Side-chain substitutions in a minibinder against a pentapeptide repeat-containing protein

The site on this target, a pentapeptide repeat-containing protein from Actinomycetes, is a largely helical surface where aromatic and aliphatic side chains lie among charged ones. A binder has to cover the nonpolar patches with groups of suitable shape while leaving the nearby charges either paired or open to water. The starting design is an 82-residue minibinder with two helices joined by a loop. All structures and outcomes described here come from computational prediction, and none has been measured in the laboratory.

Target sequence: MSQTLFGGTSWKERPDTSADMFGTFAVVRQLHEMLWYLVEAAELTTMSDLAEQVNELRSEILRTLDDDASSILAADVASIRADARSTLIEVSEEARGGYAAAAAAAAASAGVSELHPAADLVGRDLRSVRLCGADLRGAYLIAADLRRGDLAGVDLLGADLRDARLDGADLSRALFLTQLQVDAAQGDGATVLPPALRRPRHWLG

Starting binder sequence: MEEEKEERLEELAEEMAEVLAEFFEEKRALRRILREIRKSNGSSGFSSEDYEELREIWDKIQELEEEFEELMEEFLEELESQ

This is the structural model for those sequences.
Amino acid sequence: MSQTLFGGTSWKERPDTSADMFGTFAVVRQLHEMLWYLVEAAELTTMSDLAEQVNELRSEILRTLDDDASSILAADVASIRADARSTLIEVSEEARGGYAAAAAAAAASAGVSELHPAADLVGRDLRSVRLCGADLRGAYLIAADLRRGDLAGVDLLGADLRDARLDGADLSRALFLTQLQVDAAQGDGATVLPPALRRPRHWLG
Amino acid sequence: MEEEKEERLEELAEEMAEVLAEFFEEKRALRRILREIRKSNGSSGFSSEDYEELREIWDKIQELEEEFEELMEEFLEELESQ
Repeated sequence: MSQTLFGGTSWKERPDTSADMFGTFAVVRQLHEMLWYLVEAAELTTMSDLAEQVNELRSEILRTLDDDASSILAADVASIRADARSTLIEVSEEARGGYAAAAAAAAASAGVSELHPAADLVGRDLRSVRLCGADLRGAYLIAADLRRGDLAGVDLLGADLRDARLDGADLSRALFLTQLQVDAAQGDGATVLPPALRRPRHWLG
Repeated sequence: MEEEKEERLEELAEEMAEVLAEFFEEKRALRRILREIRKSNGSSGFSSEDYEELREIWDKIQELEEEFEELMEEFLEELESQ
């Protein structure tokens, strides 16, 4: 009966039901995302206490990922995520501190008071706005015009970059940018990315 | 009819389990490279080779996530079909 489905094992003989498989995948995905951010955080911080916090979180995530599916499903991902978020904010503040003069100038120019976490920047033309050092965590940058912008020290963690225009922009020193965010945006061969990221194929057409 | 549905569900579950197994392989690869970086870097940054390895692992993880989501959607649709 179930053996006719065996070139391999029956789904009923595997450690997970369908719900357990879906749940395990969701947890592992979140842990990998946090690990991605914490790898960058380790590079950014020069403060020994923060570096230790980052290493402790990476170790905890790796231990969780080494467990079987039932242990992964039991993991307190919300607590891990809260600790990671707190640590990443501190690292962001340290890294953006190197752009303090630019950030103060950005805050003083017209329209720049709108540069803050979770800012609604949908469809905005930001080409004339000084962005360096801005805290744009979770900002809505859908369809925003960032062409030829200098995004050094801009924290983009969780920002929504769908259809953002990045042609000629310099993101090489942007903070916490992911491949998914870049893939959702538009850019060209002149767009500069952080070393860990690659130019999406759809930018080359 | 019901036997065909059961066969399809088993095929999809098998494919999802295979994708999940590959996902755990990438998890081990990620752990390995992060441990090696910690040993070699002590206090220094990542090399270009380190970034290339991390990028390859993340690319594979993204591909597996997309494949799993597609299979999961097909599995759920088949379950709900009457």

Each mutant is built from the parent sequence, meaning the best design at that point, and is compared with it. Target residues are identified as such, and all other residues and all substitutions belong to the binder.

Mutant 1. S44N+G45Q alters the loop, where S44 has no consistent contact with the target and G45 only grazes target E43. The mutant ranks better and becomes the parent sequence. N44 lightly touches target A42 and E43, Q45 makes no lasting contact, and L20 in the first helix now packs against target T24. Such sparse loop contacts do not explain the gain, and neither substitution can be credited alone.

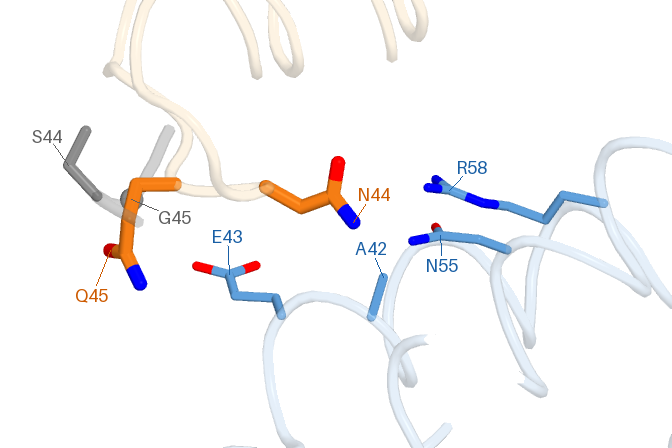
S44N+G45Q near target A42, E43, N55 and R58, with the old binder laid onto the new pose, old side chains in gray, new ones in orange and target residues in blue. In every panel, a dashed line is a polar contact in that particular model; some don't hold up in repeat predictions, and the text doesn't count them.

Mutant 2. M16Y replaces a first-helix methionine that rests on target M21 and F22. Predicted affinity is much lower, and the parent sequence is kept. The mutant cannot be placed on the target with confidence, so its contacts are unknown. A plausible inference is that a flexible methionine can adapt to this nonpolar patch where a broad, rigid ring cannot.

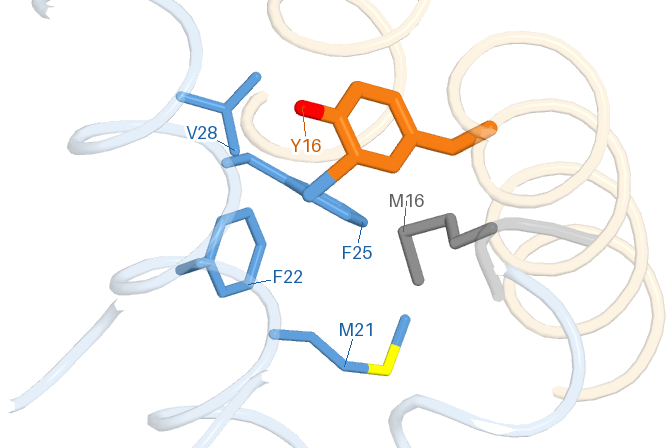
M16Y with target M21, F22, F25 and V28.

Mutant 3. A13M lengthens a first-helix side chain whose only partner is target W11. This mutant ranks far better, and the substitution is carried forward. M13 keeps the contact with target W11 and also reaches target T17, S18 and M21, while R38 loses its packing against target N55. The longer nonpolar chain probably fills space that alanine leaves empty, linking the target tryptophan to the neighboring helical surface.

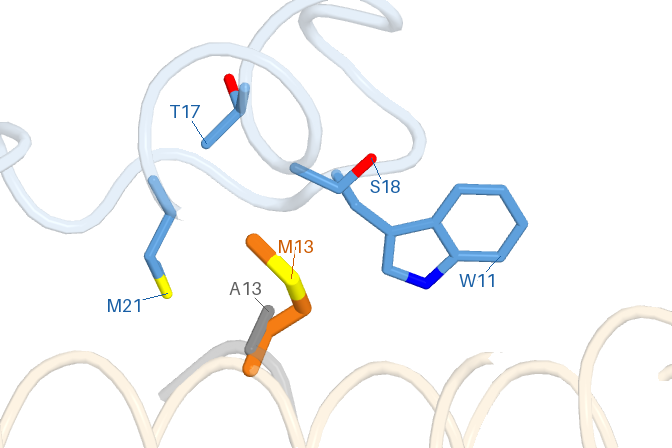
A13M with target W11, T17, S18 and M21.

Mutant 4. F23L+Y51H changes one aromatic residue in each helix. F23 lies against target F25, V28 and H32, while Y51 hydrogen bonds to target E43 and packs on target P195 and A196. Together the substitutions are predicted to be helpful, and both enter the parent sequence. L23 retains the partners of the phenylalanine. H51 keeps only target P195 in this model, and R55 loses contact with target L197. Position 23 evidently does not need a ring to cover its patch, but the contacts reveal neither why the pair is favored nor which member is responsible.

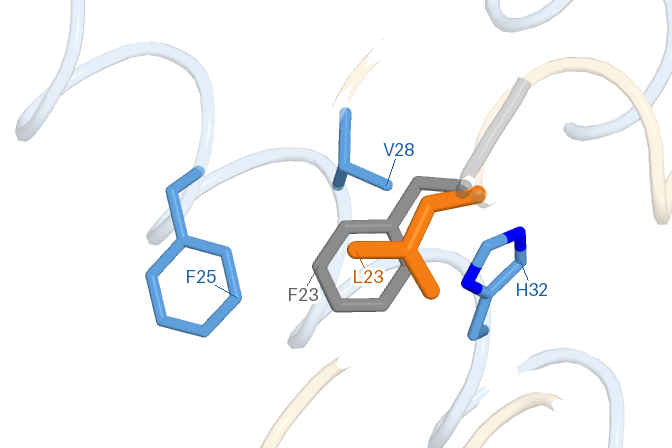
F23L with target F25, V28 and H32.

Mutant 5. M16F+L20A modifies successive turns of the first helix, where M16 contacts target M21 and F22 and L20 contacts target T24 and F25. The mutant ranks far worse and is discarded. No reliable binding pose emerges. The result resembles that of M16Y, which suggests that a ring fits poorly at position 16 with or without a hydroxyl group. However, shortening L20 also removes nonpolar surface and could account for some or all of the loss.

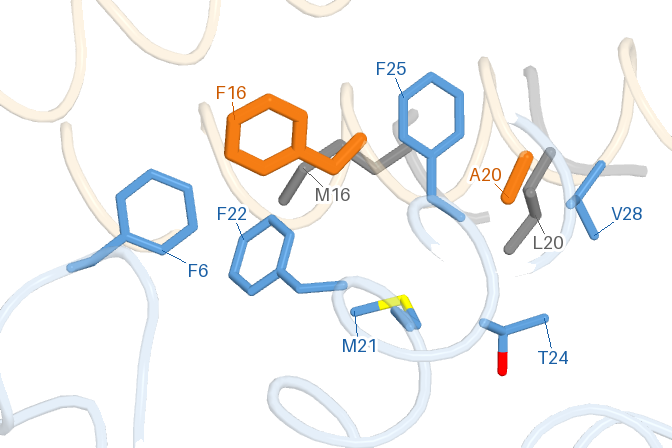
M16F+L20A with target F6, M21, F22, T24, F25 and V28.

Mutant 6. L20A+W58F shortens the same leucine, which sits on target T24 and F25, and reduces a second-helix tryptophan that packs against target H32 and W36. Predicted affinity is far lower, so the parent sequence stands. A20 only brushes target L5, and F58 settles against target L35, W36 and V39. M72 gains target F25, but M13 loses target T17 and S18, and L23 loses target F25. Because F58 remains well packed while the first helix loses contacts, L20A is the likelier cause, although the pairing prevents a firm assignment.

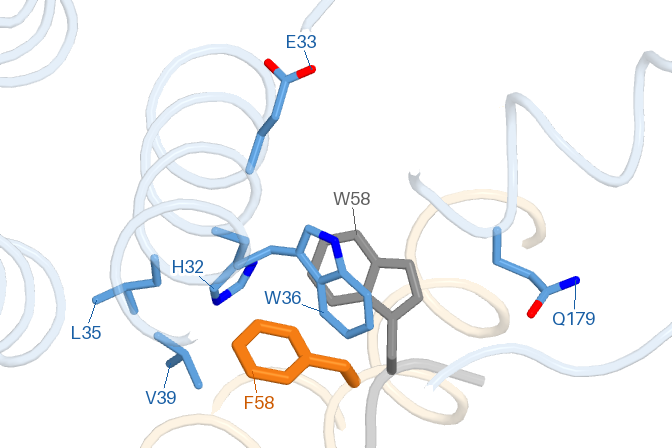
W58F with target H32, E33, L35, W36, V39 and Q179.

Mutant 7. I61V+E65V places two valines in the second helix, where I61 touches target H32 and E65 lies along target F25 and R29. The ranking is essentially unchanged, and neither substitution is adopted. Each valine keeps the partners of the residue it replaces, though W58 loses contact with target H32. The glutamate at position 65 may therefore contribute mainly through its carbon chain, with little need for its charge.

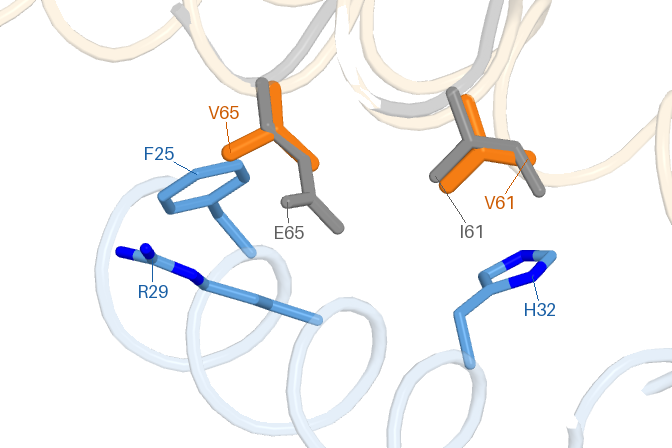
I61V+E65V with target F25, R29 and H32.

Mutant 8. A17G removes a first-helix methyl group that makes only marginal contact with target M21. The substitution is predicted to be harmless but brings no gain, and the parent sequence retains alanine. G17 stays in similarly faint contact with target M21. The methyl group apparently buries too little surface to matter, and the usual cost of glycine in a helix does not show in the ranking.

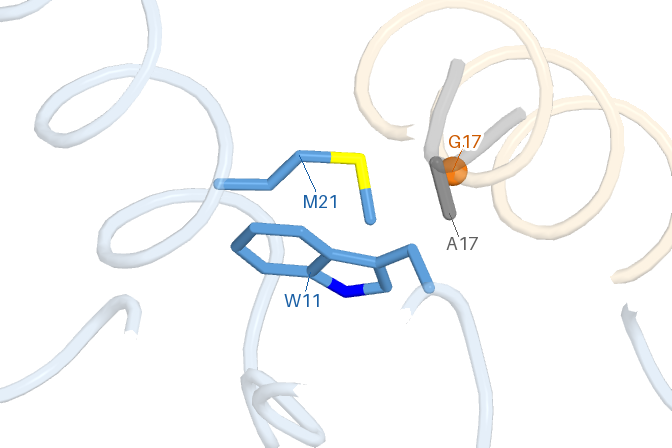
A17G with target W11 and M21.

Mutant 9. I61T+F68Y+E69L alters three second-helix positions. I61 contacts target H32, F68 packs against target M21, F22 and F25, and E69 touches target F25 while forming a salt bridge with target R29. The combination is predicted to be very harmful and is dropped. T61 still meets target H32, and L69 keeps target F25 without the salt bridge. Y68 hydrogen bonds to the backbone of target M21 and packs on target M21 and F25, but no longer on target F22. Accommodating the hydroxyl group may draw the ring out of its nonpolar seat, though the other two substitutions could share the blame.

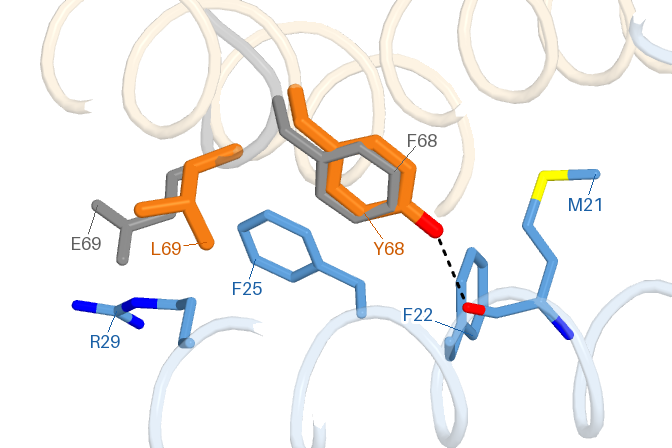
F68Y+E69L with target M21, F22, F25 and R29.

Mutant 10. E6D shortens an acidic residue near the start of the first helix, which has no persistent target contact in the current parent sequence. Predicted affinity is about the same, and glutamate stays. D6 packs against target K12 and forms a salt bridge with it. An ion pair at the exposed edge of an interface competes with water, which may be why this one adds so little.

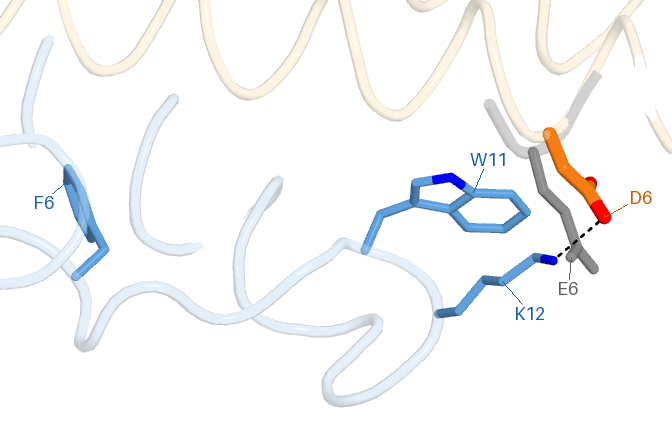
E6D with target F6, W11 and K12.

Mutant 11. Q45K+F68L changes a loop residue that skims target E43 and the phenylalanine that lies on target M21, F22 and F25. The mutant ranks worse and is not retained. K45 remains barely in reach of target E43. L68 holds only target F25, which M72 now also touches. Since the loop contact hardly changes, the loss of packing on target M21 and F22 is the more probable cause. Both replacements of F68 give up target F22, although neither is tested alone.

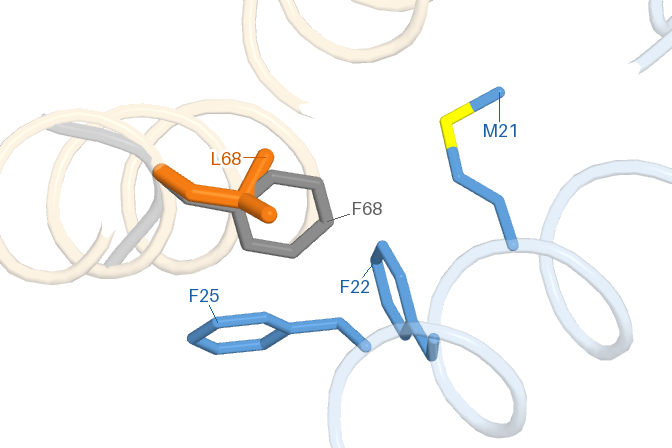
F68L with target M21, F22 and F25.

Mutant 12. F24L substitutes a first-helix phenylalanine that packs against target T24, V28 and I72. Predicted affinity is higher, and this mutant becomes the parent sequence. L24 keeps target V28 and I72 and gives up target T24. No added contact accounts for the improvement, but a compact, branched side chain may sit more comfortably than a flat ring among these aliphatic partners.

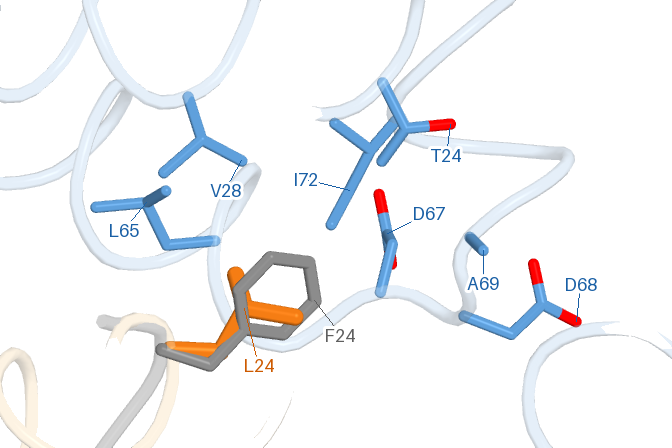
F24L with target T24, V28, L65, D67, D68, A69 and I72.

Mutant 13. L23K puts a positive charge in place of the leucine that contacts target F25, V28 and H32. The substitution is predicted to be harmful, so leucine is kept. K23 touches target V28 and H32 but loses target F25. Elsewhere, L20, L24 and Q62 gain packing on target V28, L65 and L180, respectively, while E6 separates from target K12 and L9 from target W11. Phenylalanine and leucine both cover this largely nonpolar patch, whereas lysine covers less of it and probably pays a price for partly burying its charge.

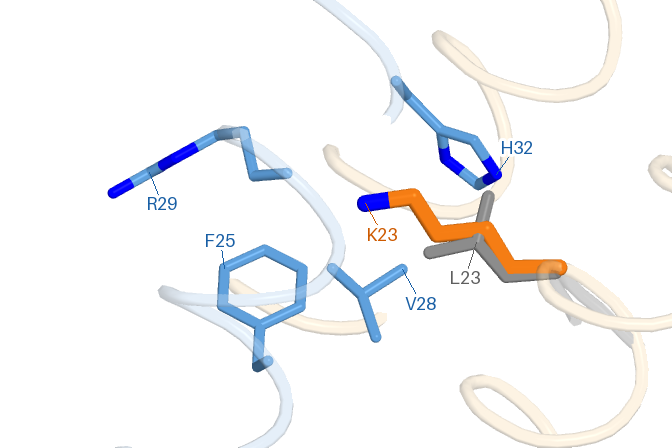
L23K with target F25, V28, R29 and H32.

Mutant 14. E65N introduces a shorter, neutral side chain where glutamate rests against target F25 and R29. The mutant ranks level with the parent sequence, which remains in place. N65 keeps target F25 but no longer reaches target R29, and L20 takes over contact with target V28 from L23. Taken with the earlier valine at this position, the result suggests that neither the negative charge nor the contact with target R29 is essential here.

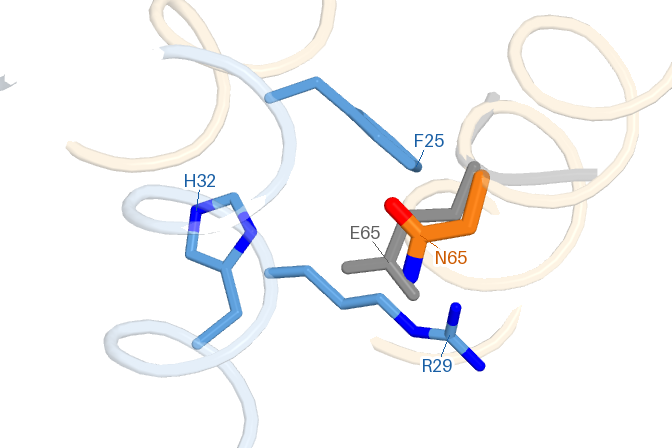
E65N with target F25, R29 and H32.

Mutant 15. E6M+W58I replaces the glutamate, which in this parent sequence forms a salt bridge with target K12, and the tryptophan, which spans target H32, L35 and W36. The pair ranks far worse and is set aside. M6 has no stable partner, and I58 reaches only target W36. L30 gains target L35 and W36, and L54 gains target W36, but H51 loses a hydrogen bond that it makes to target E43 in the parent model. Forming the salt bridge at position 6 made little difference in mutant 10, so the likelier problem is that isoleucine covers too little of the surface around target L35 and W36.

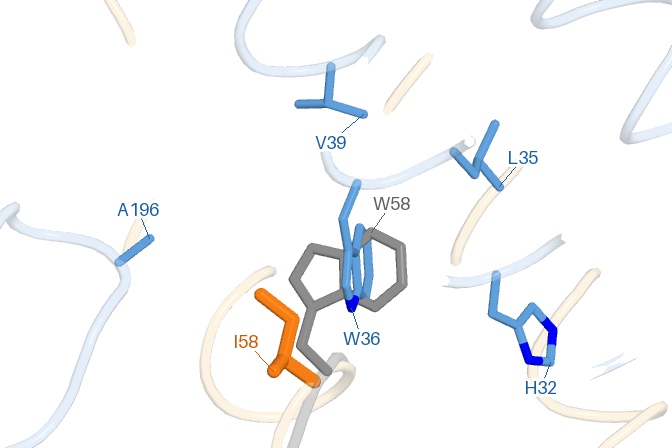
W58I with target H32, L35, W36, V39 and A196.

Mutant 16. E69M exchanges the glutamate that touches target F25 and pairs with target R29 for an uncharged chain of similar length. There is no appreciable change in predicted affinity, and the substitution is not taken up at this step. M69 packs on target F25 and cannot form the salt bridge. That ion pair thus appears dispensable, which makes its loss an unlikely explanation for mutant 9.

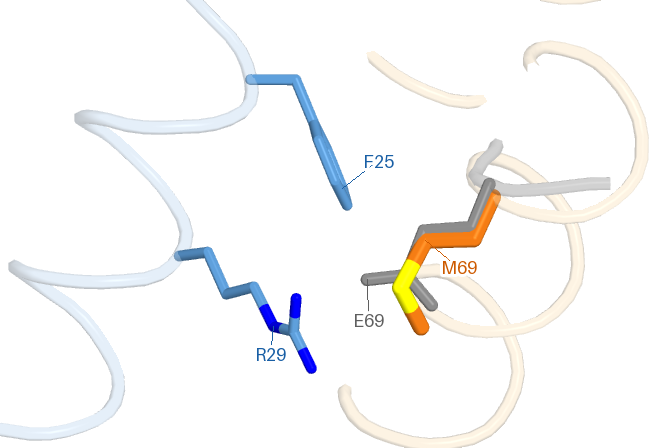
E69M with target F25 and R29.

Mutant 17. A17G+R31K+Q62D involves both helices. In the current model A17 touches target S2, and R31 packs on target L62, hydrogen bonds to its backbone and forms a salt bridge with target D66. Q62 is in loose contact with target Q179, L180, D183 and R198. The set is predicted to be harmless, without improving on the parent sequence, and is not adopted. G17 grazes target W11, R14 and M21, K31 keeps only the packing on target L62, and D62 has no regular partner. E10 gains a salt bridge with target R14, and L20 and A21 meet target W11, while E6 and L9 lose target K12 and W11, respectively. Either the polar contacts of R31 contribute little, or the rearrangement along the first helix offsets their loss.

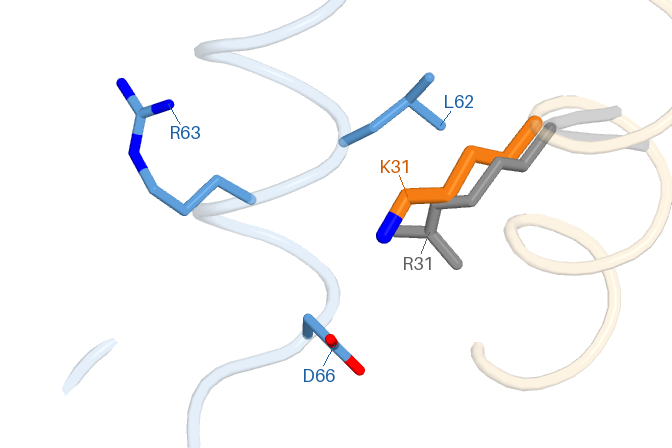
R31K with target L62, R63 and D66.

Mutant 18. K27S+W58F+E69M combines a new substitution with two seen earlier. K27 packs on target L65 and D66 and forms a salt bridge with the latter, W58 contacts target H32, L35 and W36, and E69 touches target F25 and pairs with target R29. This mutant ranks better, and all three substitutions are carried forward. S27 keeps target L65 and hydrogen bonds to target H32, F58 packs against target L35, W36 and V39, and M69 lies along target F25 and R29. R28 now pairs with target D66 and L30 meets target L35, while E6 loses its salt bridge to target K12 and R31 its hydrogen bond to the backbone of target L62. Serine may supply a polar partner for the target histidine as the smaller ring leaves it, but no single substitution can be credited. The acceptance of F58 here also strengthens the inference that L20A causes the loss in mutant 6.

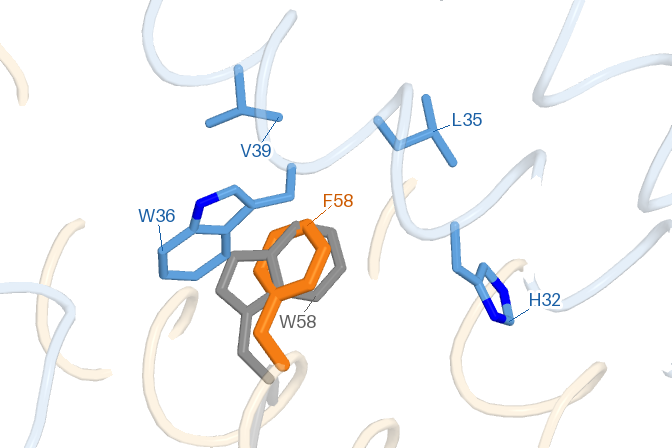
W58F with target H32, L35, W36 and V39.

Mutant 18 is the best design overall. It carries A13M+F23L+F24L+K27S+S44N+G45Q+Y51H+W58F+E69M, ranks far better than the starting design and has a confidently predicted interface.

Final binder sequence: MEEEKEERLEELMEEMAEVLAELLEESRALRRILREIRKSNGSNQFSSEDHEELREIFDKIQELEEEFMELMEEFLEELESQ

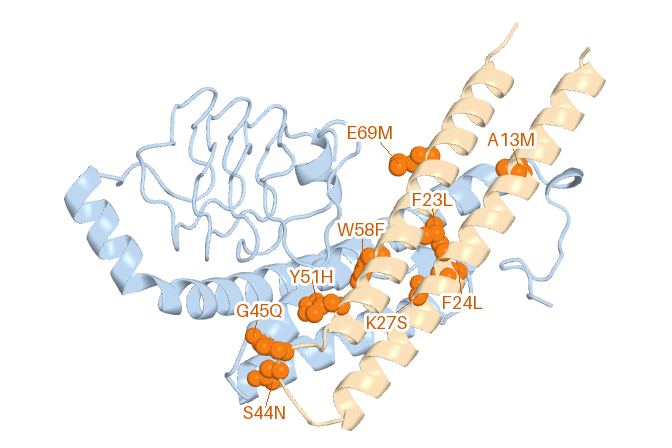
The whole final complex, with the target in pale blue, the binder in pale orange and the side chains that differ from the start as orange spheres.

Against this target, the predictions favor a continuous nonpolar face with side chains of well-matched size. On the first helix, that means methionine at position 13 reaching from target W11 to M21, methionine at 16 on target M21 and F22, and leucines at 20, 23 and 24 around target F25 and V28. On the second helix, they favor phenylalanine at 68 over target M21, F22 and F25, and an aromatic ring at 58 against target L35 and W36. The support for positions 20, 58 and 68 comes only from combined substitutions.

Polar contacts appear more negotiable. The best design includes a hydrogen bond from S27 to target H32, but its contribution is not isolated, and positions 6, 17, 31, 65 and 69 accept at least some changes with little predicted effect. The predictions argue against tyrosine at 16 and lysine at 23 and, less directly, against phenylalanine at 16, alanine at 20, isoleucine at 58, and tyrosine or leucine at 68. In general they favor filling the nonpolar patches without crowding them over adding salt bridges at the rim.